The chemical problem at this site is mixed charge. An acidic patch and a basic patch lie on neighboring helices with a little hydrophobic surface between them, so a binder has to present opposite charges in the right places while covering the middle. The target is a response regulatory domain-containing protein from Alphaproteobacteria, and the binder is a 122-residue nanobody. All structures and binding effects here come from computation, and none has been measured.

Target sequence: MPTEKRALVLIVEDEALVRMHGCAVLEGAGFGVLEAGSADEAVGILEQHGDIRLLFSDVDLPGGMTGIELAALVHKRWPGIGLLLTSGHQRPQAADLPDDGLFLRKPWKERDVVDRLRAILDRR

Starting nanobody: QVQLQESGGGLVQAGGSLRLSCAASGTTSSIVTMGWYRQAPGKEREFVATIMKFGRTDYADSVKGRFTISRDNAKNTVYLQMNSLKPEDTAVYYCAVESLAVTRPGPGMDYWGQGTQVTVSS

Numbering runs sequentially along each chain, with no antibody scheme. In the starting model, the binder's CDR2 faces the target's acidic D40, E47 and E69 and its hydrophobic V43 and M65. CDR3 covers the target's A72, L73, K76, R77 and P79, with CDR1 also reaching R77. Swaps are always in the binder, and each candidate is built on and compared with the working design, meaning the best so far.

The first candidate swaps T to S at position 33 in CDR1 and R to Y at position 56 in CDR2. T33 hydrogen-bonds to the target's R77, while R56 forms salt bridges with D40 and E47 and rests against V43. The resulting nanobody is predicted to be a far looser binder, with no reliable placement on the target. Tyrosine cannot replace arginine's charge between those carboxylates, which is a plausible cause, though the serine may contribute.

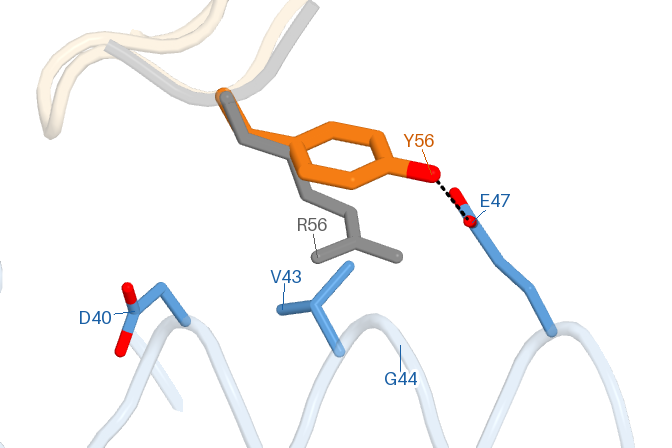
R to Y at position 56 near the target's D40, V43, G44 and E47, with the old side chain gray, the new one orange and target residues blue. Each close-up shows one of several predicted models, with close polar atoms joined by dashes; the text counts only contacts that most of the models share.

Next come F to W at position 54, L to F at 100 and G to H at 106. F54 lies against the target's D40, V43 and M65, L100 against E69, A72 and L73, and G106 shares a backbone hydrogen bond with K76. Here's the takeaway: predicted binding deteriorates sharply. The model settles on no convincing complex. Every swap adds bulk at an existing contact, so crowding is a reasonable guess.

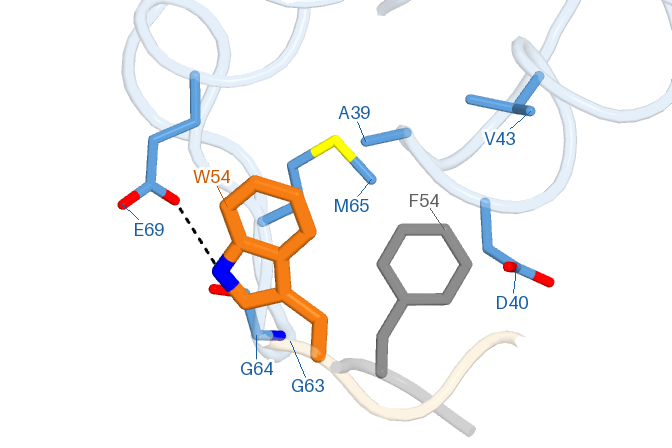
F to W at position 54, with the target's D40, V43, M65 and E69.

Another candidate pairs F to N at position 54, the ring beside the target's V43 and M65, with V to L at 102, whose backbone hydrogen-bonds to K76. This variant will presumably bind much more weakly than the working design. Its orientation is unresolved. A small polar amide should cover hydrophobic surface poorly, but the leucine's effect cannot be separated out.

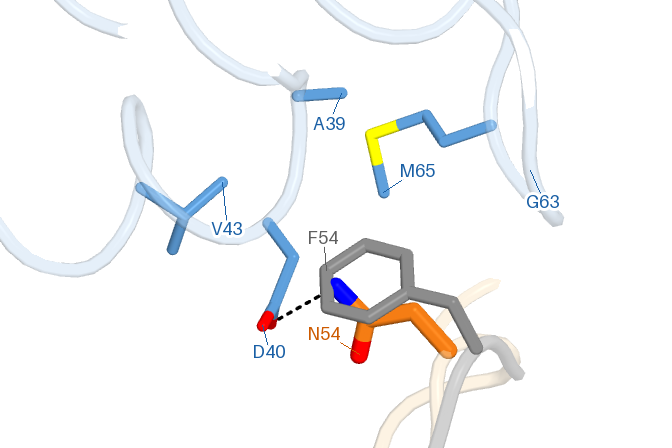
F to N at position 54, with the target's D40, V43 and M65.

Now take T to G at position 33, F to Y at 54 and V to N at 102, which touch the target's R77, the M65 patch and K76, respectively. With these introduced, computed affinity falls steeply, and no trustworthy arrangement emerges. Glycine removes the hydroxyl available to R77, while tyrosine adds one that may be awkward to bury.

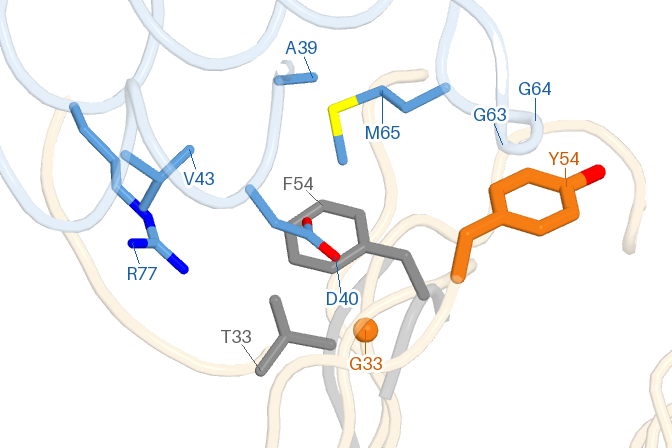
F to Y at position 54 and T to G at 33, with the target's D40, V43, M65 and R77.

The following candidate has F to L at position 54, R to Q at 56 and L to Y at 100. The old residues cover the target's M65, bridge D40 and E47, and sit against L73, respectively. These swaps probably leave the binder holding the target far less tightly. The prediction yields no dependable contacts. Glutamine can hydrogen-bond but lacks charge, and both hydrophobic contacts change shape at once.

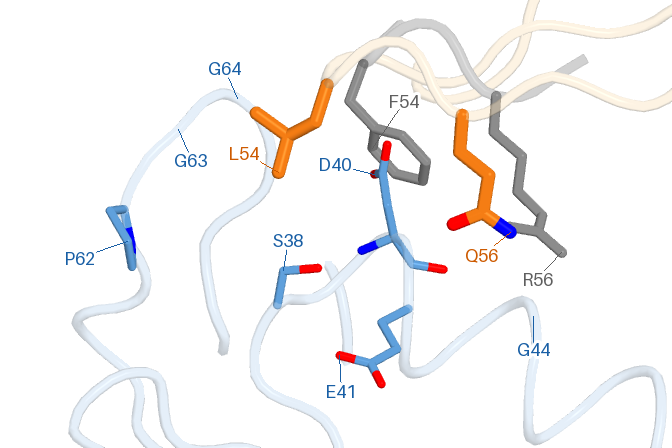
F to L at position 54 and R to Q at 56, with the target's D40, E41, G44 and G64.

Then come T to I at position 57 and D to N at 58 in CDR2, plus R to E at 104 in CDR3. Neither T57 nor D58 has a lasting target contact, and R104 only grazes K76. If these swaps are introduced, binding is expected to improve. I57 stays off the target, N58 brushes E47, E104 grazes K76, and the binder's E98 now leans on K76. The likely reason is electrostatic: a negative charge disappears near E47, and a positive charge turns negative near K76. No single swap can take the credit, and all three carry forward into the working design.

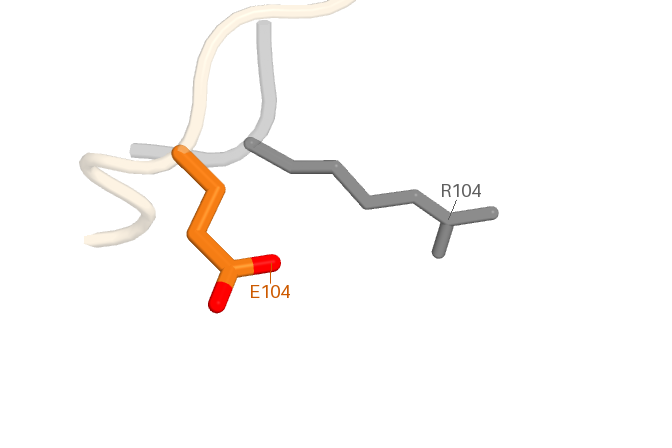
R to E at position 104, with no target residue close enough to be drawn.

On that background, consider T to R at position 33, F to I at 54 and G to A at 106. The originals contact the target's R77, the M65 patch and the K76 backbone, respectively. The result is modelled as a looser binder. R33 puts positive charge beside R77, and the binder's E98 loses its salt bridge to that residue, so repulsion looks like the main suspect. I54 still sits against D40, G64 and M65, A106 keeps the backbone bond, and the binder's K53 gains a hydrogen bond to the G64 backbone.

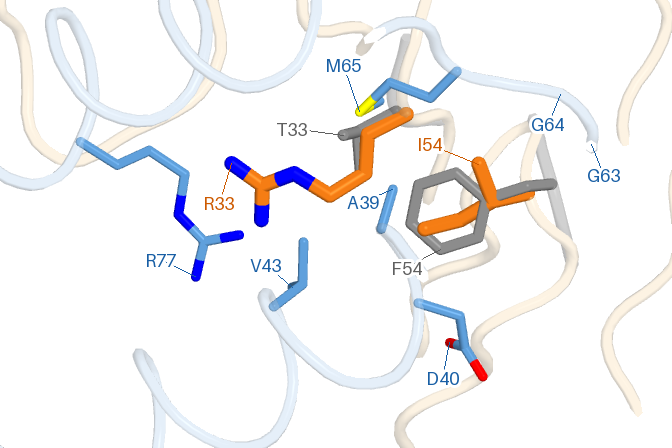
F to I at position 54 and T to R at 33, with the target's V43, G64, M65 and R77.

The next candidate swaps M to F at position 52 and R to H at 56. M52 lightly touches the target's V43, M65, L73 and R77, while R56 bridges D40 and E47. The computed verdict is that binding deteriorates badly. F52 presses against V43 and R77, and H56 hydrogen-bonds to D40 and E47, but the salt bridges are gone. Mostly neutral histidine seems a poor substitute for arginine, although the added ring could also be responsible.

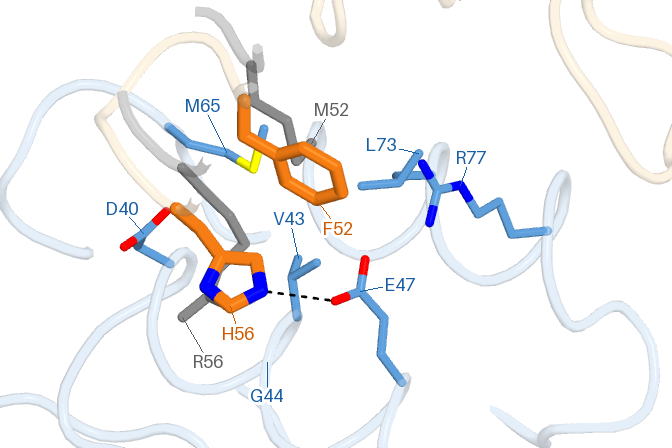
R to H at position 56 and M to F at 52, with the target's D40, V43, E47 and R77.

Now for T to I at position 33, S to F at 99 and L to Y at 100. T33 bonds to the target's R77, S99 by now only skims K76, and L100 lies against E69, A72 and L73. This variant should bind far more weakly than the working design. No credible docking is found. Isoleucine cannot make threonine's side-chain hydrogen bond, and adjacent aromatic rings may not fit against the helix.

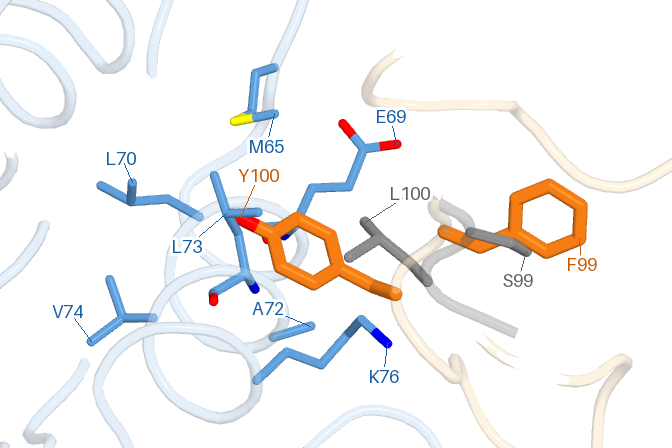
L to Y at position 100 and S to F at 99, laid onto the working design's pose, with the target's E69, A72, L73 and K76.

Another combination is S to D at position 99, E back to R at 104 and M to F at 109. S99 and E104 are at the fringe of the target's K76, and M109 makes no consistent contact. With these in place, predicted affinity falls. The new residues are just as peripheral, so contacts do not explain the drop. Restoring positive charge near K76 may hurt, which would fit the earlier gain with E104.

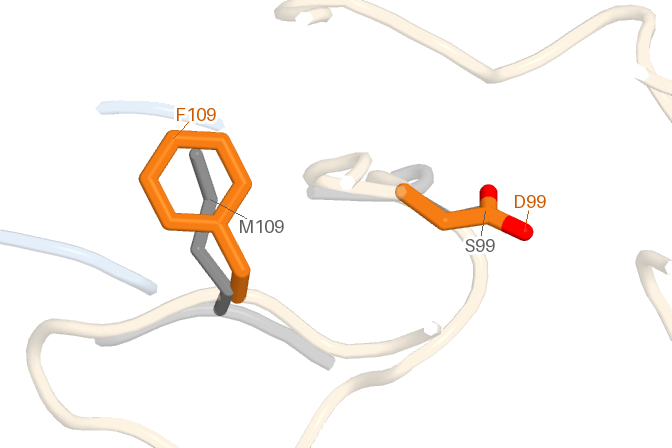
S to D at position 99 and M to F at 109, with no target residue close enough to be drawn.

Next are V to M at position 32, S to D at 99 and A to G at 101. V32 brushes the target's M65 and L73, S99 skims K76, and A101 has no regular partner. The swaps probably leave the binder holding on about as tightly. M32 settles against M65, the binder's E98 gains a salt bridge to K76, and L100 shifts from E69 toward K76. However, V102 loses its bond to K76 and P105 leaves P79. Gains and losses appear to cancel, and the working design stays unchanged.

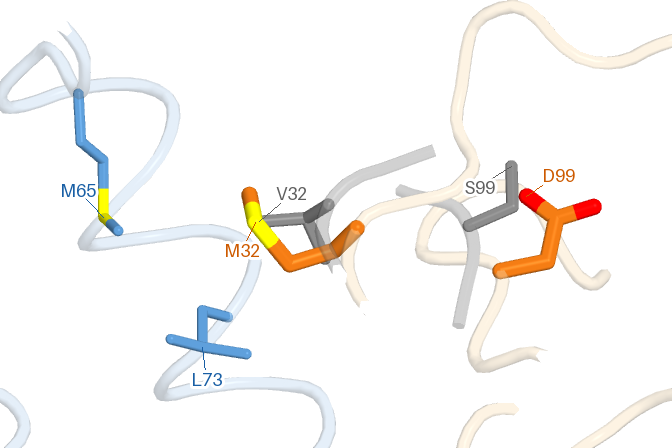
V to M at position 32 and S to D at 99, with the target's M65 and L73.

The following candidate has E to W at position 98 and P to F at 105. E98 leans on the target's K76 and forms a salt bridge with R77, while P105 rests on P79. If these are introduced, binding is predicted to weaken drastically. The binding mode becomes uncertain, plausibly because the basic patch loses a counter-charge while CDR3 loses proline's rigidity.

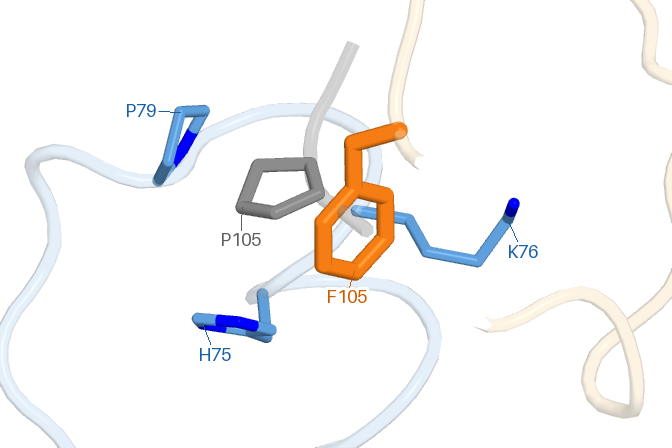
P to F at position 105, laid onto the working design's pose, with the target's H75, K76 and P79.

Then take E to F at position 98, P to Y at 105 and G to D at 106, whose target partners include R77, P79 and the K76 backbone, respectively. This candidate comes out as a much looser binder in the prediction, without a well-defined complex. An acid at 106 evidently does not rescue this combination, and replacing both proline and glycine may reshape the loop.

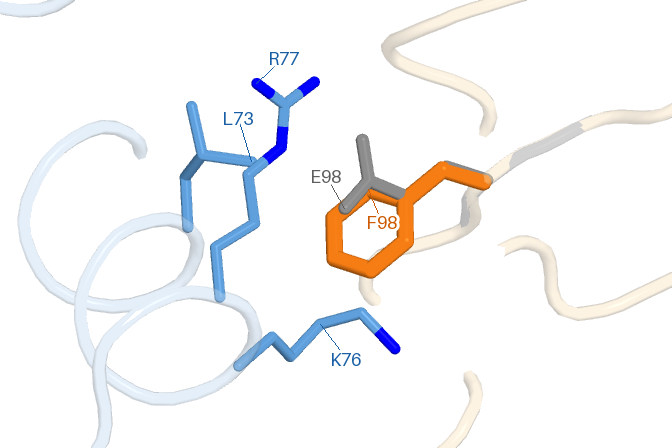
E to F at position 98, laid onto the working design's pose, with the target's L73, K76 and R77.

Consider N to K at position 58, V to W at 102 and P to F at 105. N58 brushes the target's E47, V102 bonds to K76 through its backbone, and P105 sits on P79. The upshot is that modelled binding deteriorates. K58 forms a salt bridge with E47, but W102 loses contact and F105 merely grazes H75. K76 picks up the binder's E98 and G108 while losing its bond to G106. The rearranged CDR3 seems to cost more than the new charge pairs return.

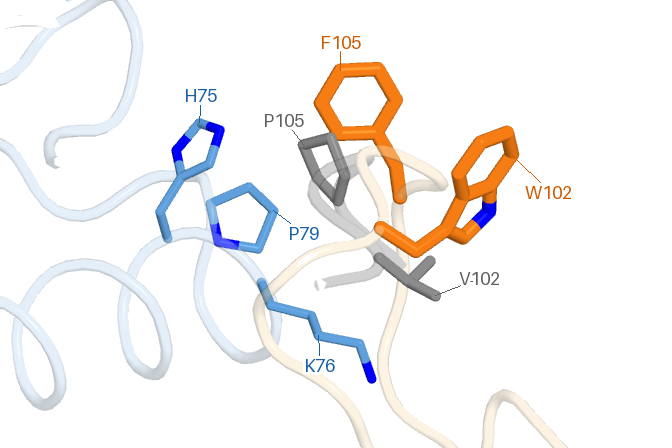
V to W at position 102 and P to F at 105, with the target's H75, K76 and P79.

Another candidate swaps T to A at position 33, T to F at 103 and G to A at 106. T33 bonds to the target's R77, T103 skims H75 and K76, and G106 pairs with the K76 backbone. This variant is expected to bind more weakly. A33 hardly reaches R77, F103 is off the target, and A106 still bonds to K76. The binder's E98 and G108 gain bonds to K76, but the pairings of R56 with E47, V102 with K76 and P105 with P79 vanish. Such scattered losses suggest that the whole binder shifts.

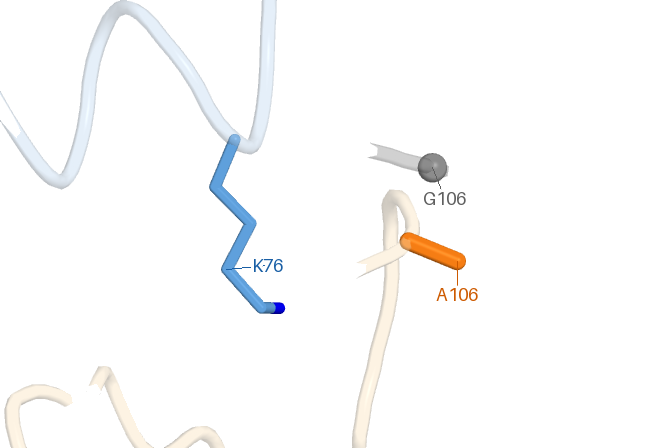
G to A at position 106, with the target's K76.

Now take S to D at position 99 and P to R at 107. S99 skims the target's K76, and P107 has no persistent contact. With these introduced, computed affinity rises, and both carry forward. D99 still only skims K76 and R107 stays clear of the target, so direct contacts offer no explanation. Extra negative charge near K76 or a change in loop flexibility might help. D99 also appears in a weaker candidate and a level one, so it cannot be credited alone.

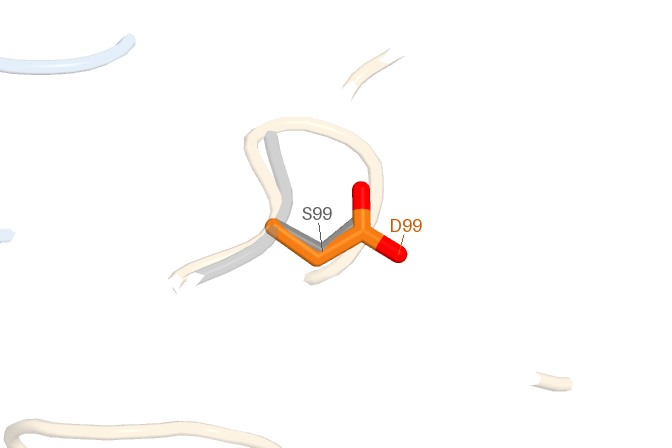
S to D at position 99, with no target residue close enough to be drawn.

That candidate is the overall best, carrying I57, N58, D99, E104 and R107. It is predicted to bind far better than the starting nanobody, with moderate confidence in the modelled interface.

Final sequence: QVQLQESGGGLVQAGGSLRLSCAASGTTSSIVTMGWYRQAPGKEREFVATIMKFGRINYADSVKGRFTISRDNAKNTVYLQMNSLKPEDTAVYYCAVEDLAVTEPGRGMDYWGQGTQVTVSS

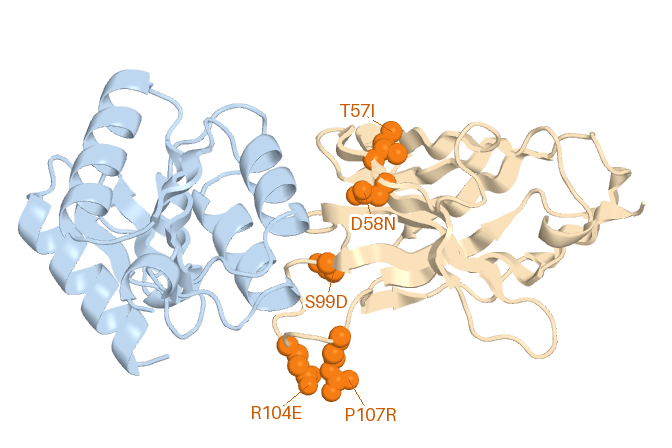
The whole final complex, with the target pale blue, the binder pale orange and side chains that differ from the start as orange spheres.

So what does this target want? On its acidic side, the predictions favor positive binder residues: R56 for D40 and E47, and K53 for E69, with neutral N58 hydrogen-bonding to E47. In the middle they favor the existing hydrophobic shapes, with the binder's M52 on V43, F54 on G63, G64 and M65, and L100 on E69, A72 and L73. On the basic side they favor acids and hydrogen-bond partners: E98 and T33 for R77, and D110 plus the V102 and G106 backbones for K76, with compact P105 against K76 and P79.

The predictions argue against removing the charge at binder positions 56 or 98, placing positive charge beside the target's K76 or R77, and loading CDR3 with large aromatics. Since the swaps come in groups, each individual preference is an inference. Both predicted gains come from keeping the central contacts and adjusting residues around the edge of the interface.